Nanobody substitutions against a DUF3775 domain-containing protein

The surface covered by this nanobody was a patch of helices and loops on a DUF3775 domain-containing protein from Pseudomonadota. All structures were models, and all effects on binding were computed from them rather than measured.

Target: MLKALRTEDALAIAEVSRRRSRDEQAMAQYLGIGRGRAPVKEAPLEGTLLRRSDALDLEAFESEERQRLEAAIAQLSPEARRELIALIWLVQRPLLSFEAALRRTRRIPQTAQTSYLMGIRLERYIAEGLCKLGRSGA

Starting nanobody: EVQLQASGGGLVQPGGSLRLSCAASGIIVNLVDMSWYRQAPGKQREVVATIPIGFSPQYQDSVEGRFTISRDMAKNTVYLQMNSLKPEDTAVYFCNAADFDYDERNYWGQGTQVTVSS

This is the structural model for those sequences.
Amino acid sequence: MLKALRTEDALAIAEVSRRRSRDEQAMAQYLGIGRGRAPVKEAPLEGTLLRRSDALDLEAFESEERQRLEAAIAQLSPEARRELIALIWLVQRPLLSFEAALRRTRRIPQTAQTSYLMGIRLERYIAEGLCKLGRSGA
Amino acid sequence: EVQLQASGGGLVQPGGSLRLSCAASGIIVNLVDMSWYRQAPGKQREVVATIPIGFSPQYQDSVEGRFTISRDMAKNTVYLQMNSLKPEDTAVYFCNAADFDYDERNYWGQGTQVTVSS
């Protein structure tokens, strides 16, 4: 059950993320950069739960939707950001309960939550996560 | 190129044990989420066990206590130890690696048949 993250805010974030993803895909096509690049490998996440890289140099591409997404996530309380992360993990890891996911989000420093979420295509997870959370009796 | 090779399936009596192996190349098994799925005839593929990055292993309720997923980093291999097998465990078992970076990549191995019959 969500206690800090409002459903309407989560859905609004999903829509901004969809537009950001569309803009980044369009820029990649314009530059002739395919999506077939191998993922960037980093040290194991057991000591940190965060990934900090885009495999392409699309970070230099600052779209208005990317800026809007970052601002929308940063405006959330830390508790709401943790709930958003747990919601995403609920979909990514189908055997994970929301309560277990939420407990584990406490290992993510507040200063890293926004950058973590910016590295995810949130539109792929938010609506399905809300559906799963409602079906589990939240 | 990422390749996952699942092996270790076979025919076993109820109550028996099998150990499935998933040898990986092109990825490092402790840097991605590793999972085992199964698909019985006429049914949808379902997750059986997973070992996500940053989490303890997790299991479908029907196999918890009987199955154990583990990694061997030296061999870049993931195992599923299946004990106390039941006829209901009969299925094709698939290894899955999931990388939830920006491009969100999923990789599947070929299935290995597990048959539990008296």

Numbering runs sequentially along each chain, not by an antibody scheme, and every substitution was in the binder. Initially, CDR2 lay against target Trp89, Arg93, Leu95, Leu96 and Arg104, while CDR3 reached target residues including Glu24, Arg35, Gln92, Arg124 and Tyr125.

Round 1. Serine 56 to glutamate in CDR2 came with aspartate 101 to glycine in CDR3. Ser56 had no steady contact, and Asp101 grazed target Arg51 and Gly119. Binding-wise, the variant was predicted to be improved, and it became the running best. Glu56 formed a salt bridge with target Arg104, while Gly101 only brushed Gly119. Binder Tyr102 gained a hydrogen bond to target Ser21, and binder Asp103 a salt bridge to Arg121. The new charge pairs and glycine's flexibility may both have helped.

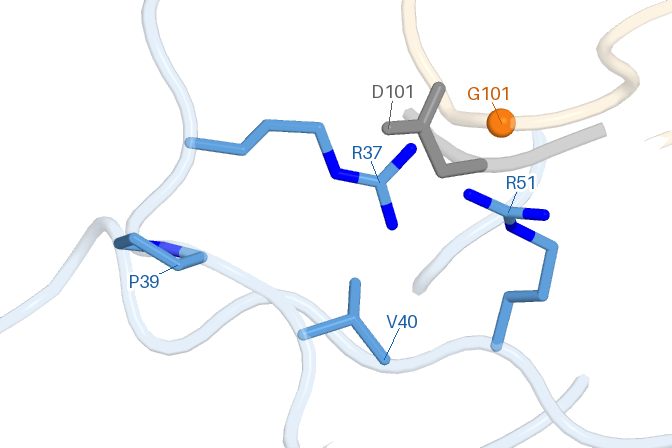
Aspartate 101 to glycine near target Arg37 and Arg51, with the old side chain gray, the new residue orange and the target blue. In every panel, a dashed line is a polar contact in that particular model; the text counts only contacts that most of the models share.

Round 2. Tyrosine 59 to phenylalanine in CDR2 accompanied phenylalanine 100 to tryptophan in CDR3. Tyr59 had skimmed target Leu95, and Phe100 had rested on target Gln92. Computationally, this binder bound comparably to the running best, which stayed. Phe59 still skimmed Leu95, and the larger Trp100 reached Tyr125 as well as Gln92. However, the pose shifted and binder Tyr102 lost its bond to Ser21, perhaps offsetting the extra packing.

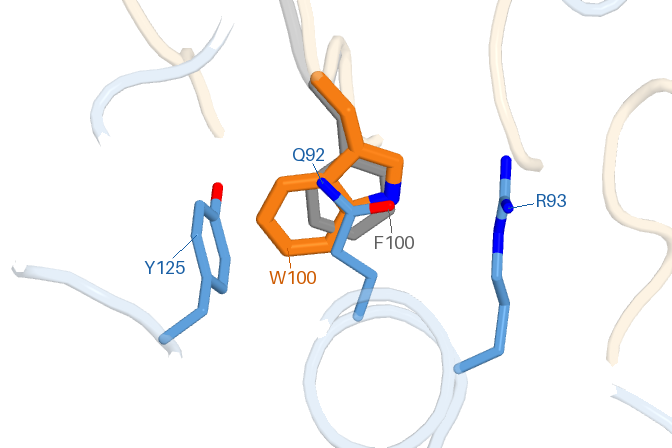
Phenylalanine 100 to tryptophan beside target Gln92, Arg93 and Tyr125.

Round 3. Leucine 31 to proline in CDR1 was paired with isoleucine 53 to leucine in CDR2. Leu31 had no regular partner, whereas Ile53 lay against target Thr48. Predicted binding worsened, and the pair was dropped. The complex could not be modelled reliably, so contacts offered no explanation, though proline may have strained CDR1.

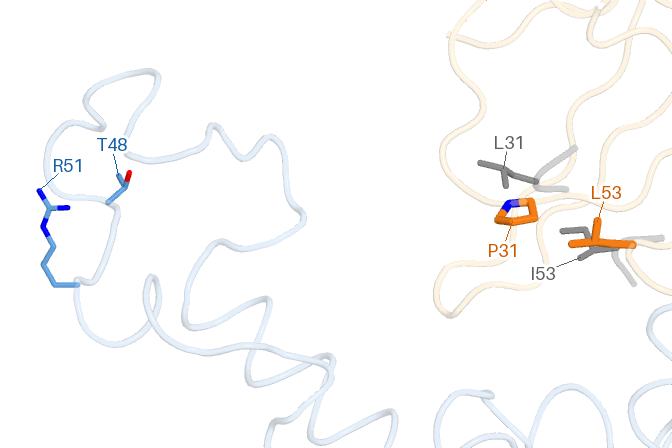
Isoleucine 53 to leucine and leucine 31 to proline, with target Thr48 and Arg51.

Round 4. CDR3 received aspartate 99 to proline and phenylalanine 100 to histidine. Asp99 had no steady contact in the running best, and Phe100 lay on target Gln92. For this variant, modelled binding deteriorated sharply, and it was discarded. No dependable pose emerged. Proline could have distorted the loop, or the more polar histidine could have packed poorly.

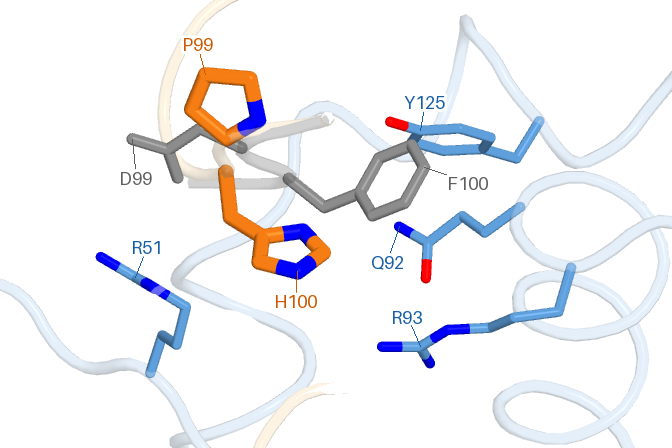
Phenylalanine 100 to histidine and aspartate 99 to proline, overlaid on the earlier pose near target Arg51, Gln92 and Tyr125.

Round 5. Aspartate 99 to phenylalanine came with glycine 101 to aspartate, the starting residue. Asp99 had no lasting partner, and Gly101 just reached target Gly119. The substitutions compromised predicted affinity and were not kept. The binder's placement was uncertain, but losing glycine's freedom or adding bulk at 99 might have disturbed CDR3.

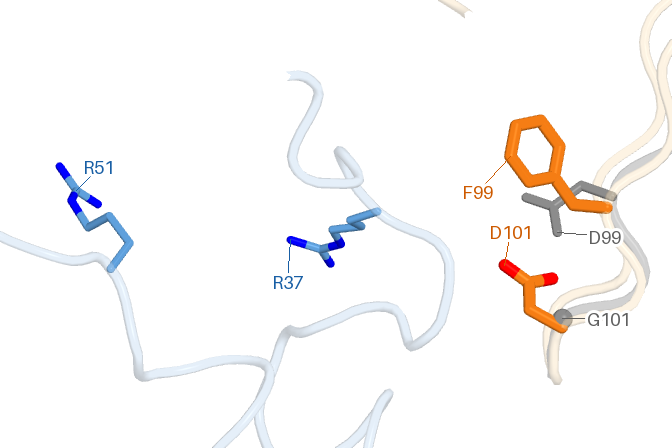
Glycine 101 to aspartate and aspartate 99 to phenylalanine, with target Arg37 and Arg51.

Round 6. CDR2 received isoleucine 53 to valine and glutamine 58 to aspartate. Ile53 had leaned on target Thr48, and Gln58 on target Leu95. With both in place, affinity was expected to rise greatly, making this the running best. Asp58 kept the Leu95 contact and added a salt bridge to Arg104, while Val53 grazed Arg93. In the shifted pose, binder Phe55 gained packing on target Arg107 and binder Glu56 a backbone hydrogen bond to Arg104, although binder Asp103 lost its bridge to Arg121. A second carboxylate on Arg104 was a plausible cause, but the smaller valine may also have let the loop settle.

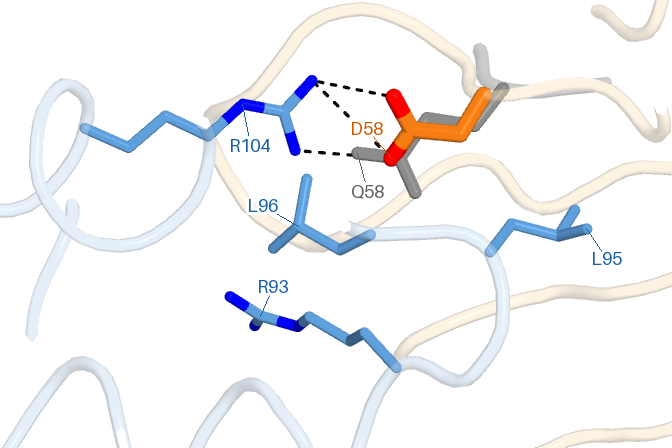
Glutamine 58 to aspartate among target Arg93, Leu95, Leu96 and Arg104.

Round 7. Phenylalanine 100 to leucine accompanied arginine 105 to glutamate, both in CDR3. Phe100 had contacted target Gln92, while Arg105 by now had no steady partner. Binding-wise, the variant was impaired in the prediction and was set aside. Leu100 still met Gln92, and Glu105 found no partner. The pose moved, with binder Asp103 regaining target Arg121 but binder Glu104 losing its salt bridge to Arg124. That loss, or the missing aromatic ring, may have been responsible.

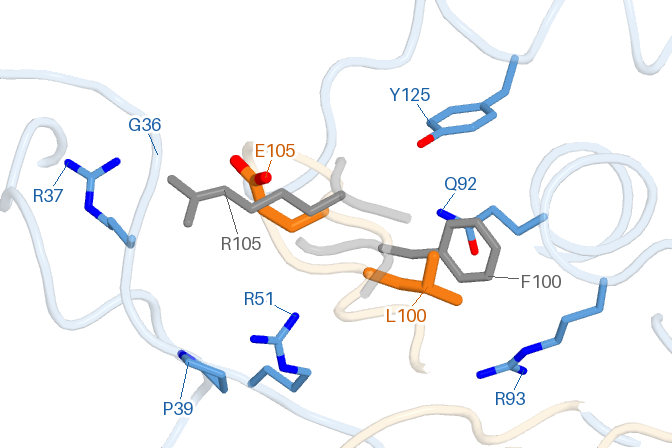
Phenylalanine 100 to leucine and arginine 105 to glutamate, with target Arg37, Gln92 and Tyr125.

Round 8. Proline 52 to alanine in CDR2 came with aspartate 103 to leucine in CDR3. Pro52 had sat against target Arg93, and Asp103 had paired with target Arg35. Computationally, this binder compared unfavorably with the running best, which stood. Ala52 kept the Arg93 contact and binder Phe55 joined it, but Leu103 engaged nothing steadily. Binder Tyr102 left Arg35, and binder Glu56 lost its backbone bond to Arg104. Removing a charge pair and loosening CDR2 were both plausible costs.

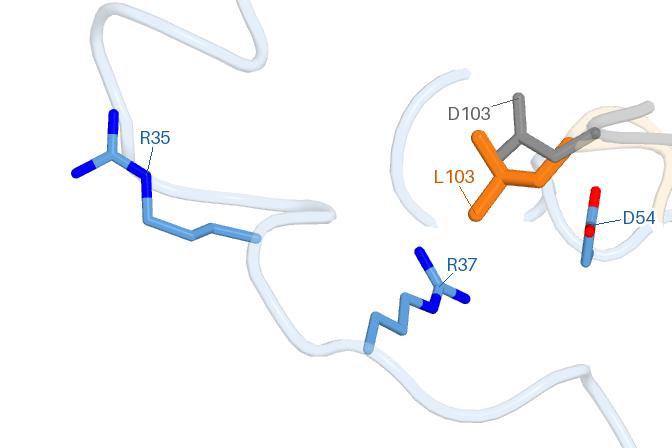
Aspartate 103 to leucine near target Arg35, Arg37 and Asp54.

Round 9. Valine 32 to tryptophan in CDR1 joined phenylalanine 100 to tyrosine. Val32 had made no steady contact, and Phe100 had rested on target Gln92. Predicted binding worsened, so neither was retained. Trp32 found no partner, while Tyr100 kept the Gln92 packing and hydrogen-bonded to its backbone. As the pose shifted, binder Tyr102 traded target Arg35 for Arg20 and a backbone bond with Gly119. These contacts did not explain the decline, though tryptophan may have crowded the binder's own loops.

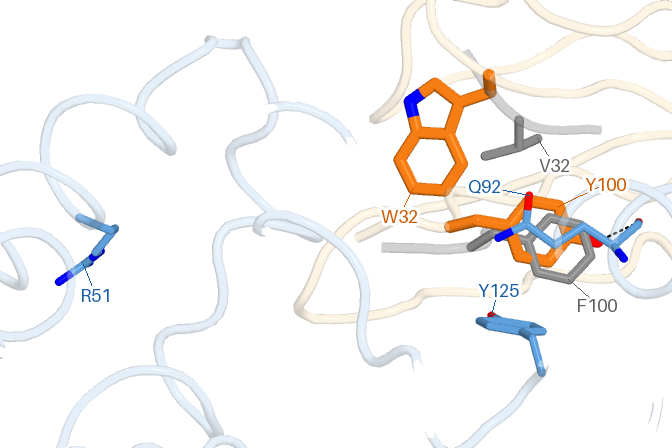
Phenylalanine 100 to tyrosine and valine 32 to tryptophan, with target Arg51, Gln92 and Tyr125.

Round 10. Phenylalanine 55 to tyrosine was combined with tyrosine 102 to asparagine. Phe55 had nestled against target Trp89, Arg104 and Arg107. Tyr102 had hydrogen-bonded to target Ser21 and Glu24 and leaned on Arg35 and Arg121. For this variant, computed binding deteriorated severely, and it was abandoned. No trustworthy pose was found. Asparagine probably could not span the partners of Tyr102, and a hydroxyl at 55 may have fitted badly.

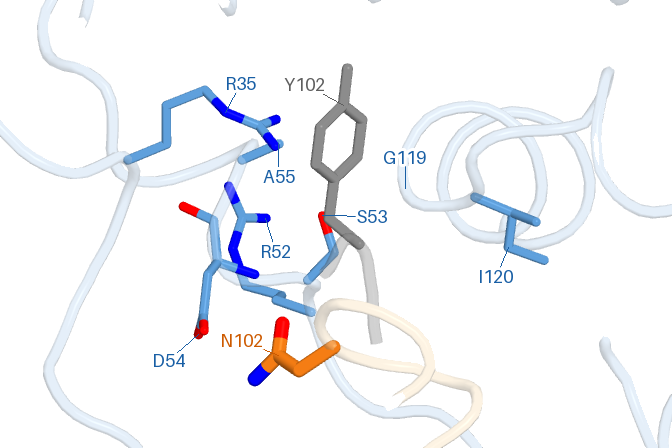
Tyrosine 102 to asparagine, overlaid on the earlier pose near target Arg35, Ala55 and Gly119.

Round 11. Aspartate 58 to glutamate came with glutamate 104 to arginine. Asp58 had touched target Leu95 and paired with target Arg104. Binder Glu104 had packed against target Arg124 and Tyr125, forming a salt bridge and a hydrogen bond respectively. The substitutions badly compromised predicted affinity and were dropped. Glu58 bridged target Arg93 and Arg104. The new arginine paired with target Glu128 and bonded to the backbone of Arg124, but sat near that residue's positive charge. The pose shifted, binder Asp33 lost its bridge to Arg93, and binder Phe55 and Glu56 lost contacts with target Arg104. Repulsion and a displaced CDR2 probably outweighed the gains.

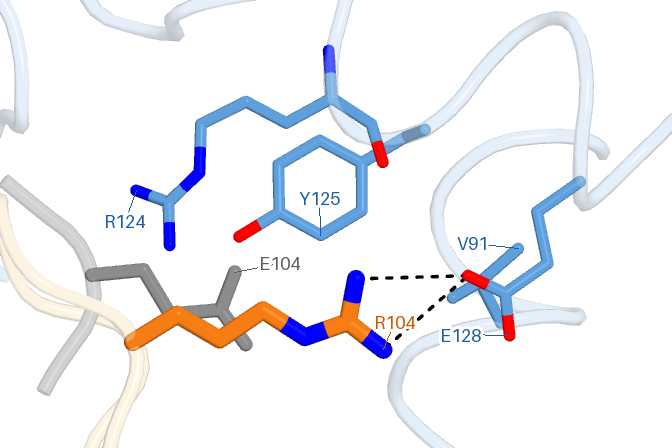
Glutamate 104 to arginine beside target Arg124, Tyr125 and Glu128.

Round 12. Glycine 54 to leucine accompanied aspartate 58 to glutamate. Gly54 had grazed target Arg107, and Asp58 had contacted target Leu95 and Arg104. With this pair, affinity was expected to fall steeply, and the running best remained. Leu54 merely brushed target Gly47, Thr48 and Arg107. Glu58 kept both partners and added Arg93, but binder Val47 lost target Pro94, and binder Tyr102 swapped Arg35 for Arg20. The turn may have needed glycine. Since both Glu58 variants fared much worse, the longer acid was also suspect, though never tested alone.

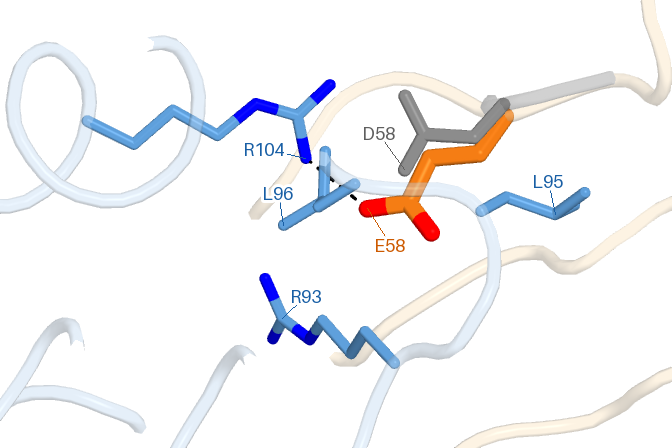
Aspartate 58 to glutamate among target Arg93, Leu95, Leu96 and Arg104.

Round 13. Phenylalanine 55 to leucine was paired with phenylalanine 100 to aspartate. Phe55 had lain against target Trp89, Arg104 and Arg107, and Phe100 against Gln92. Binding-wise, the variant was predicted to be heavily impaired and was discarded. Its pose was unreliable. Flat rings pack well against tryptophan, arginine and glutamine, so losing two probably weakened both loops' footing.

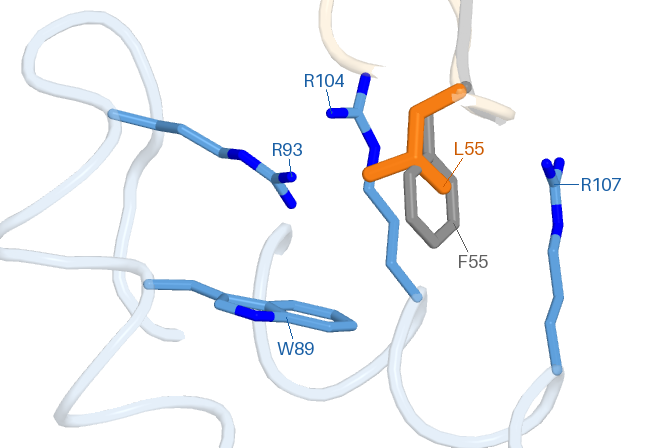
Phenylalanine 55 to leucine, overlaid on the earlier pose beside target Trp89, Arg104 and Arg107.

Round 14. CDR1 received glycine 26 to phenylalanine and isoleucine 28 to serine, where neither original residue had steadily touched the target. Computationally, this binder compared favorably with the running best and replaced it. The pose shifted, but neither new residue made a steady contact. Any benefit was presumably indirect, perhaps through the shape of CDR1.

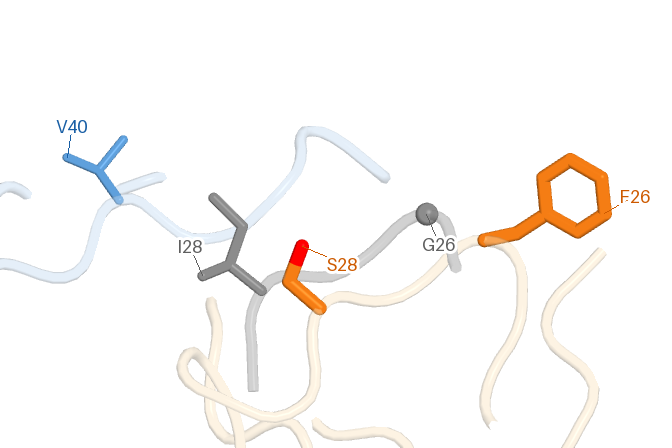
Glycine 26 to phenylalanine and isoleucine 28 to serine, with target Val40.

Round 15. Glutamate 56 to aspartate came with aspartate 58 to lysine. Glu56 had bridged target Arg104 and Arg107, also packing on Arg104 and bonding to it through the backbone. Asp58 had contacted Leu95 and paired with Arg104. Predicted binding worsened greatly, and the pair was rejected. No clear pose resulted. Lysine would likely repel Arg104, and the shorter Asp56 might not reach both arginines.

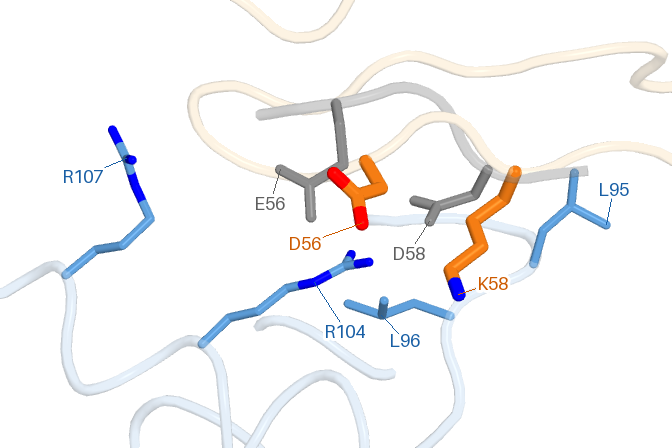
Glutamate 56 to aspartate and aspartate 58 to lysine, with target Leu95, Arg104 and Arg107.

Round 16. Proline 52 to tryptophan accompanied aspartate 99 to leucine. Pro52 had rested on target Arg93, while Asp99 had no steady partner. For this variant, modelled binding deteriorated markedly, leaving the running best in place. The binder could not be placed with confidence. Tryptophan may have been too bulky beside Arg93. Every variant replacing Asp99 had also lost its pose, hinting at a structural role, though each carried another substitution.

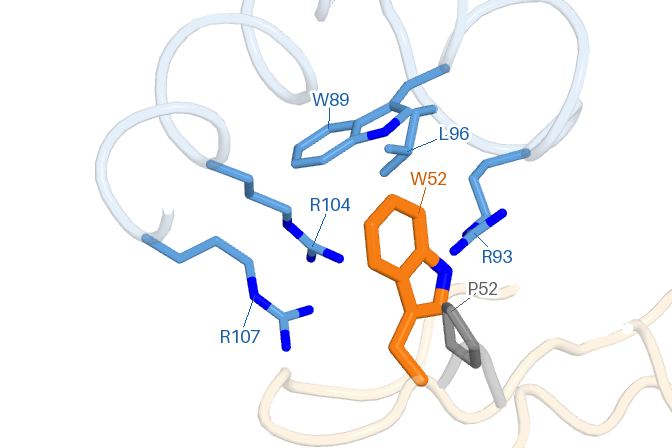
Proline 52 to tryptophan among target Trp89, Arg93, Leu96 and Arg104.

The best design overall came from round 14 and carried Phe26, Ser28, Val53, Glu56, Asp58 and Gly101. It was predicted to bind far better than the start, with moderate confidence in its interface.

Final nanobody: EVQLQASGGGLVQPGGSLRLSCAASFISVNLVDMSWYRQAPGKQREVVATIPVGFEPDYQDSVEGRFTISRDMAKNTVYLQMNSLKPEDTAVYFCNAADFGYDERNYWGQGTQVTVSS

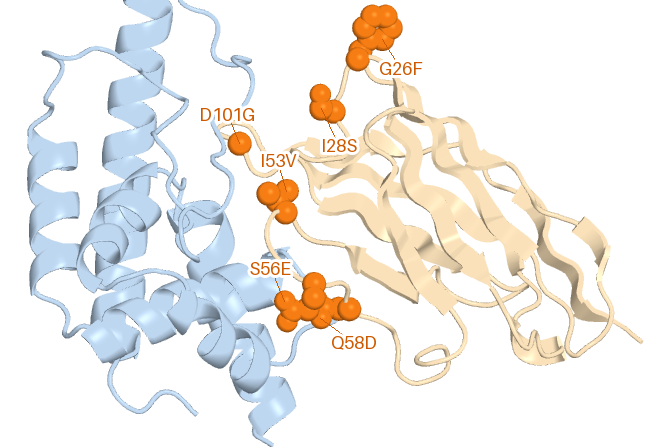
The final complex, with the target pale blue, the binder pale orange and side chains differing from the start as orange spheres.

Because substitutions came in pairs, individual preferences remained inferences. Above all, the predictions favored acids facing the target's arginines: binder Glu56 against Arg104 and Arg107, Asp58 against Arg104, Asp33 against Arg93, and Asp103 against Arg121 and Arg124, with binder Glu104 bonded to Tyr125. They also favored aromatic rings, with binder Phe55 on target Trp89, Arg104 and Arg107, Phe100 on Gln92, and Tyr102 on Arg35, Ala55 and Arg121. Compact nonpolar residues suited the remaining contacts, binder Val47 on target Pro94 and Leu95 and binder Pro52 on Arg93, while glycine suited binder positions 54 and 101. In the binder, the predictions argued against positive charge at 58 or 104, a longer acid at 58, bulk at 52 or 54, replacing Asp99 or Asp103, and giving up the rings at 55, 100 or 102.